A nanobody against a bacterial Crp/Fnr family transcriptional regulator

The starting design was a nanobody that sat against a largely helical surface of a bacterial Crp/Fnr family transcriptional regulator. All structures and effects on binding described here were computed, not measured.

Target: MSFKKGQIIFKEGGHPLGIYCVNEGKVKVSHSGQDGKDQIIHLAKNGDVLGYRALLSSEKYNATAVAIDDTKVCFVPKDAFFQVLKTSHGLSLEIIKLLATELRRAVDTITDLAQKPVRERTAEALLFLKETYGFEEDGATIDVVLSREDIANLVGTATETAIRLLSEFKNDKIVEFVGKKIKIIDMAKLVKTANILY

Starting nanobody: QVQLVESGGGLVQAGGSLRLSCAASGSTSRFFAMGWYRQAPGKQRELVAAILRSGVTNYGDFVKGRFTISRGNAKNTVYLQMNSLSVEDTAVYYCAAIRTADYFNRHLYWGQGTQVTVSS

The predicted pose of the binder on its target:
Amino acid sequence: MSFKKGQIIFKEGGHPLGIYCVNEGKVKVSHSGQDGKDQIIHLAKNGDVLGYRALLSSEKYNATAVAIDDTKVCFVPKDAFFQVLKTSHGLSLEIIKLLATELRRAVDTITDLAQKPVRERTAEALLFLKETYGFEEDGATIDVVLSREDIANLVGTATETAIRLLSEFKNDKIVEFVGKKIKIIDMAKLVKTANILY
Amino acid sequence: QVQLVESGGGLVQAGGSLRLSCAASGSTSRFFAMGWYRQAPGKQRELVAAILRSGVTNYGDFVKGRFTISRGNAKNTVYLQMNSLSVEDTAVYYCAAIRTADYFNRHLYWGQGTQVTVSS
């Protein structure tokens, strides 16, 4: 299955029909709050599996997965997935491990949102975007296109706050803008601003 | 199962030097970040030094160039070279690490700590 940039792979409120494995591409997974403000809860890359939580709990999707660039996925229908799950103790253990990891991720995110200042979280988000998707061939431009709204939704802040902070990072010579992409020009300053290992 | 093991602590005279080591196990790949914290009795734990997988370092402000974090030849081993030690550096020093470069999984692993005591 192929999805163009901006296409929905699965939508909040939809019925799960199976799981998706990302073969090639980039996917954002987000949950909408009451006011329609999104929170990005996962950024997927090659090899990641999506859509299994709602399938396993027999609930509708509570998140929307959108292709960030052209993406190819493998789809495993729910009956085939559950048949393999029933016959493979090893797969069941791997799913349990995956779910435990997801719970740890959620706890860590709650802690950061409650305790870490938004300026630090914004620098941290840029650093981890580079870790997730790497650099372009210039060795400095993060290899992903995200809107300022997407960055705000990743960080958990207002769009205007994200715009202001990114402009501050540019003025401080930490980043440059290459169209919609972000180039890291001072990695040491970015790491210090992110307050990694705090 | 991540395990961090510190060594190299001990008693040293003021103005002296110590070198701490930390070896991390439980991962086949290089940890995203490794570093050192310290905690003196009755005080909050504070960052001493961090080194990212990329080689980028960060130091606590109190370090003032006296300490240097570096990687060993072993995949997940780091060192803290501590010079010009003073009584205020007396603390338990903890190795700490973040295994993965996942924005949504930044779990901080801790060692058991090694005592550093600086006598006047």

Numbering runs sequentially along each chain, not by an antibody scheme. In CDR3, Tyr103 lay against target Glu124, Ala125, Phe128 and Leu154, while Phe104 reached target Ile40 through Leu43. CDR1 touched target Phe128 and Glu131, CDR2 covered the target helix around Val191, and framework Tyr37 hydrogen-bonded to the backbone of the target's tail, Leu197 and Tyr198.

Trial 1 changed Arg53 to Lys, Phe104 to Leu and Arg106 to Gln, and ranked far lower than the start. The arginines had formed salt bridges, Arg53 with target Glu131 and Arg106 with target Asp112 and Glu124. The variant could not be placed reliably, so its contacts were unknown.

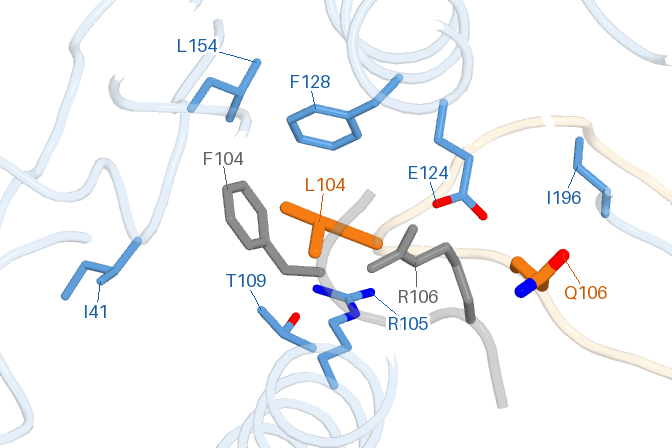
Phe104 to Leu and Arg106 to Gln near target Ile41 and Glu124, with old side chains gray, new ones orange and target residues blue. In every panel, a dashed line is a polar contact in that particular model; some don't hold up in repeat predictions, and the text doesn't count them.

Trial 2 combined Tyr59 to Phe, Tyr103 to Gln and Phe104 to Asp. Predicted affinity was far lower, and no dependable pose emerged. Replacing two packed rings with polar groups probably removed useful hydrophobic surface.

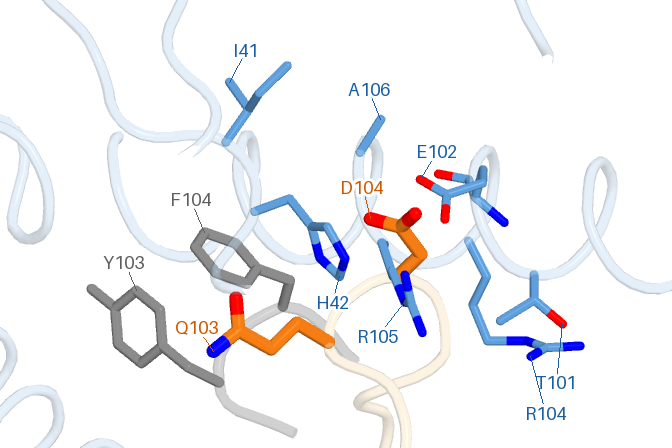
Tyr103 to Gln and Phe104 to Asp, laid onto the earlier pose, near target Ile41, His42 and Arg105.

Trial 3, Thr100 to Ile, ranked higher and became the incumbent, the design on which further substitutions were made. Threonine had no steady partner, whereas isoleucine met target Phe128 and Glu131, suggesting a benefit from added nonpolar surface. The pose also shifted, bringing binder Phe32 to target Ile196 and binder Leu47 to the tail.

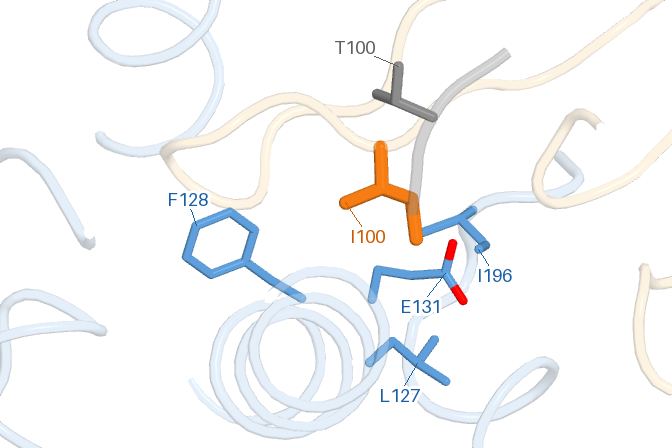
Thr100 to Ile near target Phe128 and Glu131, with the old binder laid onto the new pose.

In trial 4, Ser29 to Phe, Ile98 to Leu and Ile100 to Thr lowered predicted affinity. Position 29 still had no steady contact, and Leu98 and Thr100 both touched target Phe128. The pose moved, and binder Leu47 and Ala50 left the tail. Undoing the previous gain was a plausible cause.

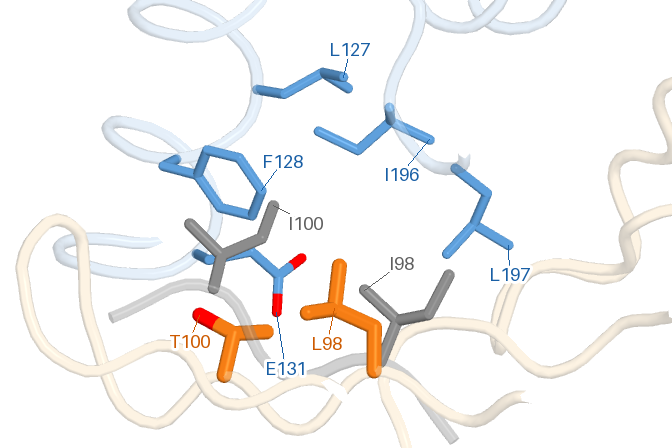
Ile100 to Thr and Ile98 to Leu near target Phe128, Glu131 and Ile196.

Trial 5 made Ile98 to Leu alone and ranked about level with the incumbent, so it was not kept. Leucine rested on target Ile196, which isoleucine had only grazed, but closer contact brought no net gain.

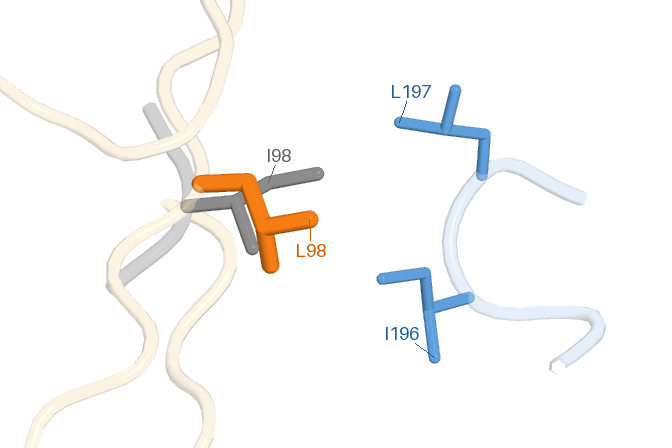
Ile98 to Leu beside target Ile196 and Leu197.

Trial 6 introduced Ile98 to Val, Tyr103 to Trp and Phe104 to Leu, and ranked far lower. In the incumbent's pose, Tyr103 hydrogen-bonded to the backbone of target Ile41 and His42, and Phe104 lay on target Glu124, Leu154 and Val155. With no trustworthy pose for the variant, the loss could not be traced.

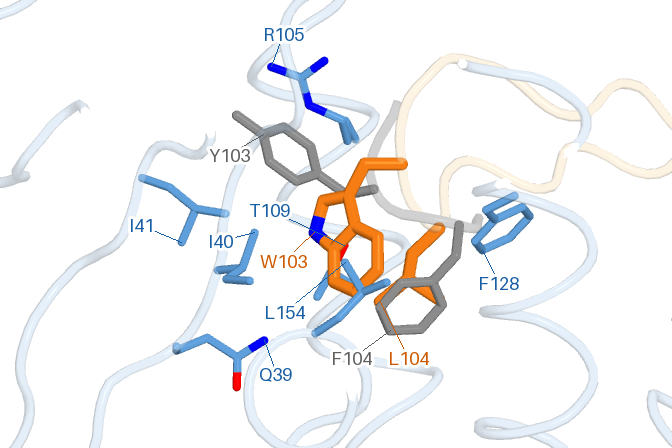
Tyr103 to Trp and Phe104 to Leu near target Ile41, Phe128 and Leu154.

With Asn105 to Val in trial 7, predicted affinity was lower. Asparagine had hydrogen-bonded to target Thr109 and the backbone of target Arg105. Valine stayed against that helix, but its side chain cannot form such bonds, which probably mattered in this loop arrangement.

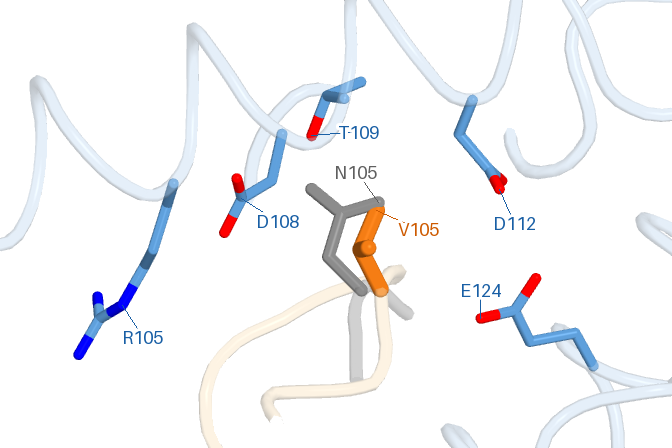
Asn105 to Val beside target Arg105, Asp108 and Thr109.

Trial 8, comprising Leu52 to Phe, Ile98 to Val and Arg106 to Glu, ranked far lower. Leu52 had touched target Val191, and Arg106 had hydrogen-bonded to the tail's backbone. A carboxylate near target Glu124 might be repelled, but the pose was too uncertain to tell.

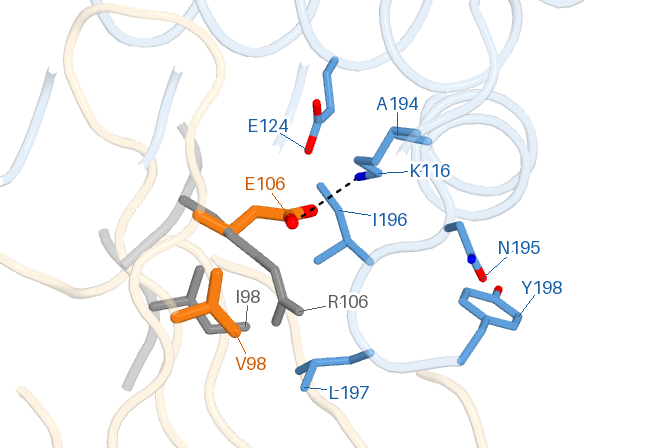
Arg106 to Glu and Ile98 to Val near target Glu124, Ile196 and Tyr198.

Trial 9 changed Asn58 to Ile, Phe104 to Pro and Asn105 to Val. Predicted affinity was far higher, and all three were carried forward. Ile58 lay along target Ala188, Val191 and Lys192. CDR3 rearranged: Pro104 settled on target Asp108, Thr109 and Asp112, Val105 moved to target Glu124 and Ile196, and Tyr103 returned to the patch around target Phe128 and Leu154. Proline restricts the backbone and may have favored this arrangement, though its share was not isolated. The valine that was harmful alone now had different surroundings.

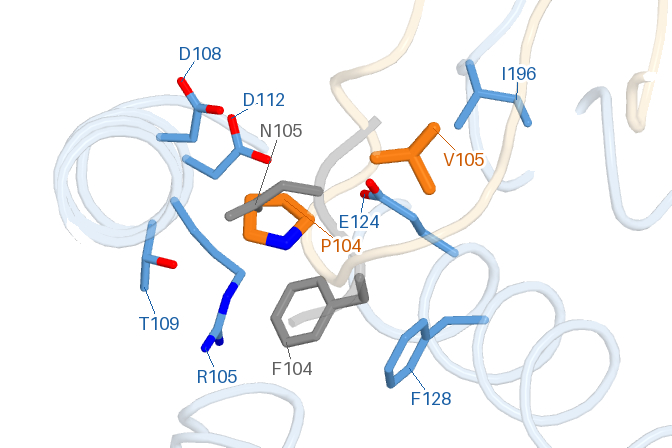
Phe104 to Pro and Asn105 to Val near target Asp108, Thr109 and Glu124.

Trial 10 brought Ile98 to Leu, Tyr103 to Trp and Arg106 to Lys, and ranked higher, becoming the incumbent. Leu98 met target Ile196. Trp103 covered much the same patch as tyrosine and hydrogen-bonded to the backbone of target Leu154. Lys106 paired with target Glu124, whereas arginine had paired with target Asp108 and Asp112. Either the broader ring or the relocated charge could have helped.

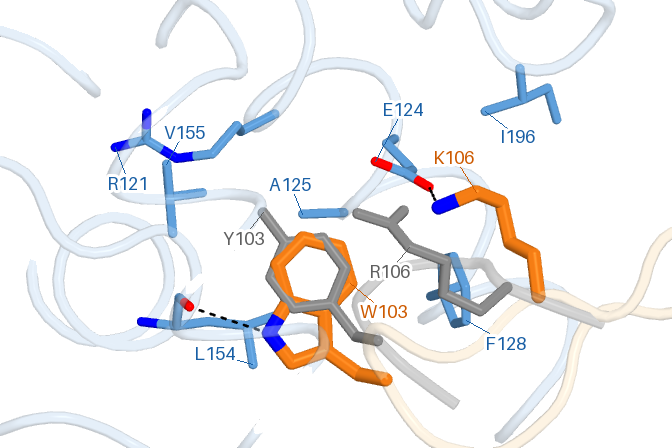
Tyr103 to Trp and Arg106 to Lys near target Glu124, Phe128 and Leu154.

In trial 11, Ile58 to Asn, Val105 to Asn and Lys106 to Arg gave far lower predicted affinity. Asn58 gave up the packing around target Val191, and binder Trp103 lost target Glu124. Asn105 gained a hydrogen bond and Arg106 formed salt bridges, but these apparently did not make up for lost packing.

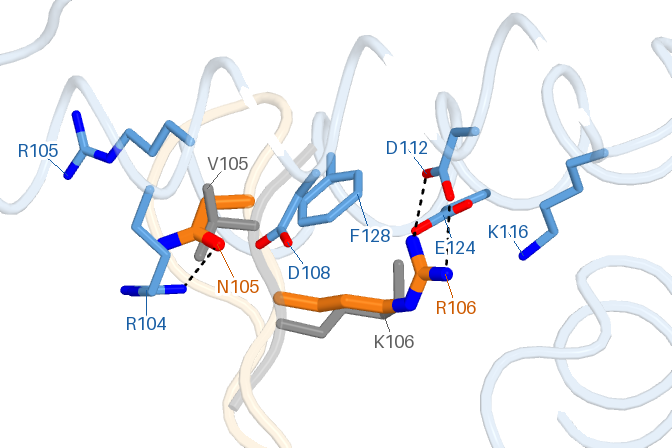
Lys106 to Arg and Val105 to Asn near target Arg104, Asp112 and Glu124.

Trial 12, Pro104 to Thr, ranked far lower. Proline had rested on target Arg105, Asp108 and Thr109, while threonine turned to target Phe128. Neighboring Trp103 lost its hydrogen bond to target Leu154, suggesting that proline helped position the ring.

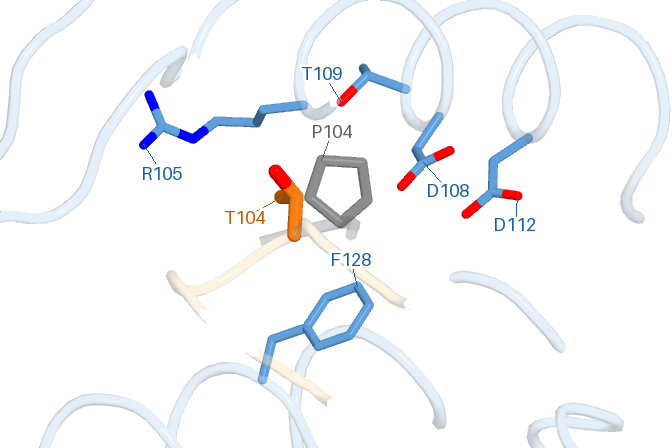
Pro104 to Thr near target Asp108, Thr109 and Phe128.

Phe32 to Tyr, Val56 to Ile and Ile100 to Pro left predicted affinity far lower in trial 13. Tyr32 lacked phenylalanine's contacts with target Val191 and Ile196, position 56 moved from target Ala188 to Met187, and Pro100 had no lasting partner. Several hydrophobic losses thus coincided.

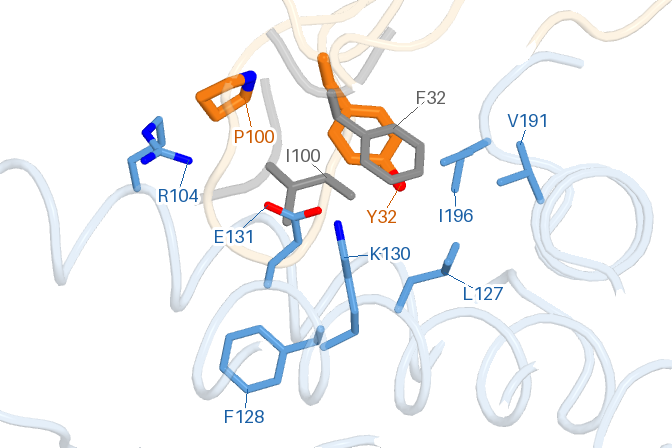
Phe32 to Tyr and Ile100 to Pro near target Phe128, Glu131 and Val191.

Trial 14 changed Pro104 to Val and ranked far lower. Like threonine, valine went to target Phe128, and binder Trp103 lost its hydrogen bond. Since a nonpolar replacement also failed, proline's backbone constraint seemed more important than its hydrophobicity.

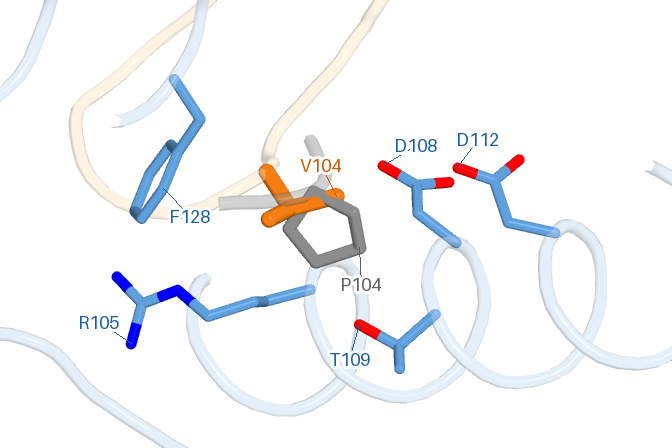
Pro104 to Val near target Arg105, Thr109 and Phe128.

For trial 15, with Ser54 to Thr, Trp103 to Val and Pro104 to Ala, predicted affinity was far lower. Thr54 only brushed the target. Val103 still touched target Leu154 but missed target Glu124, Ala125 and Phe128, and Ala104 lost target Arg105 and Asp108. A smaller side chain and a looser loop may both have contributed.

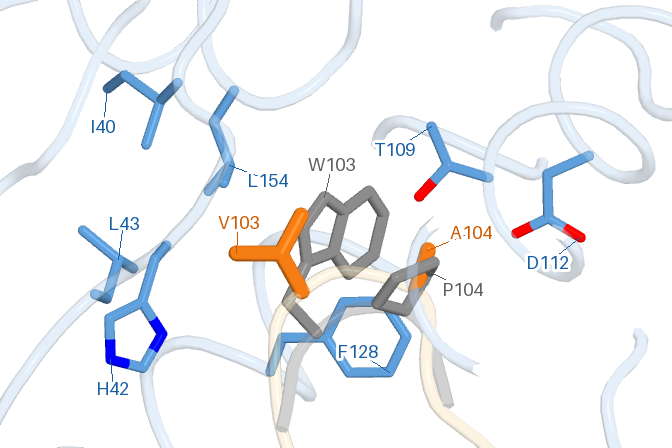
Trp103 to Val and Pro104 to Ala near target His42, Phe128 and Leu154.

Trial 16 joined Phe32 to Leu, Ala50 to Ile and Arg53 to Trp, and ranked far lower. Ile50 gained packing against target Leu197, but Leu32 lost target Val191 and Ile196, and Trp53 offered nothing to replace the salt bridge to target Glu131.

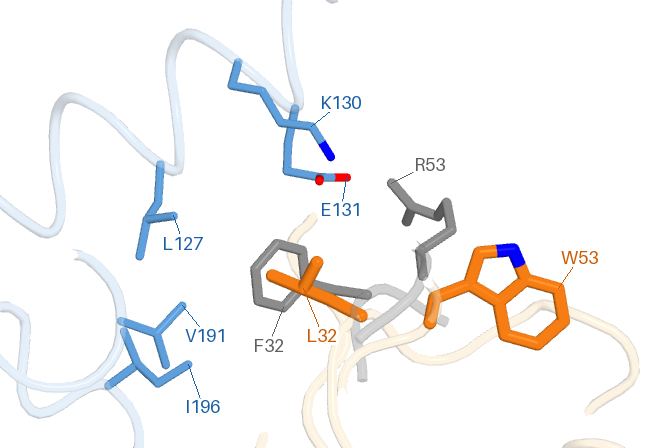
Phe32 to Leu and Arg53 to Trp near target Glu131, Val191 and Ile196.

In trial 17, Ile100 to Val made predicted affinity far lower. Valine, one carbon smaller, no longer held contact with target Phe128 and Glu131. Reach therefore appeared to matter here, beyond nonpolar character alone.

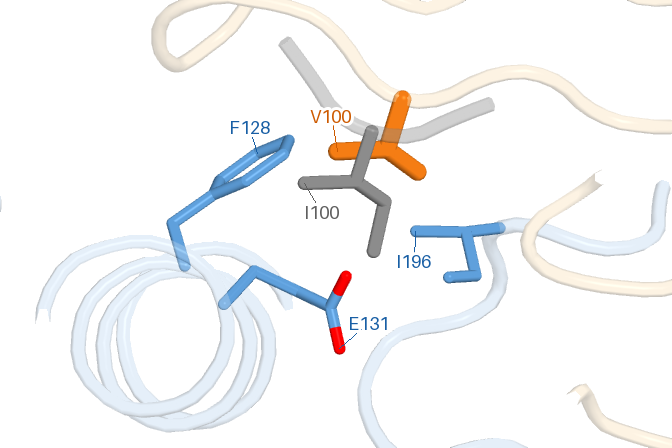
Ile100 to Val near target Phe128, Glu131 and Ile196.

The best design came from trial 10 and ranked far higher than the start, with a confidently predicted interface. It carried Asn58 to Ile, Ile98 to Leu, Thr100 to Ile, Tyr103 to Trp, Phe104 to Pro, Asn105 to Val and Arg106 to Lys.

Final nanobody: QVQLVESGGGLVQAGGSLRLSCAASGSTSRFFAMGWYRQAPGKQRELVAAILRSGVTIYGDFVKGRFTISRGNAKNTVYLQMNSLSVEDTAVYYCAALRIADWPVKHLYWGQGTQVTVSS

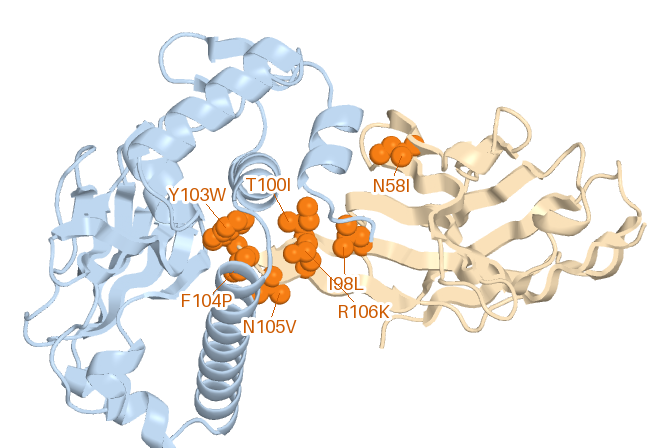
The final complex, with the target pale blue, the binder pale orange and side chains that differ from the start as orange spheres.

Against this target, the predictions favored a precisely shaped CDR3. Single substitutions gave the clearest support to Ile100, long enough to reach target Phe128, and Pro104, seated by target Asp108 and Thr109. Combined substitutions suggested a large aromatic at binder position 103, a positive charge at 106 near target Glu124, and hydrophobic side chains at 32 and 58 around target Val191. The best model also kept binder Arg53 paired with target Glu131 and binder Tyr37 on the tail. Binder position 98 accepted isoleucine or leucine, while Val105 was favored only in combination. The predictions argued against shortening Ile100, replacing Pro104 once the loop had rearranged, or trading packed hydrophobic side chains for polar ones.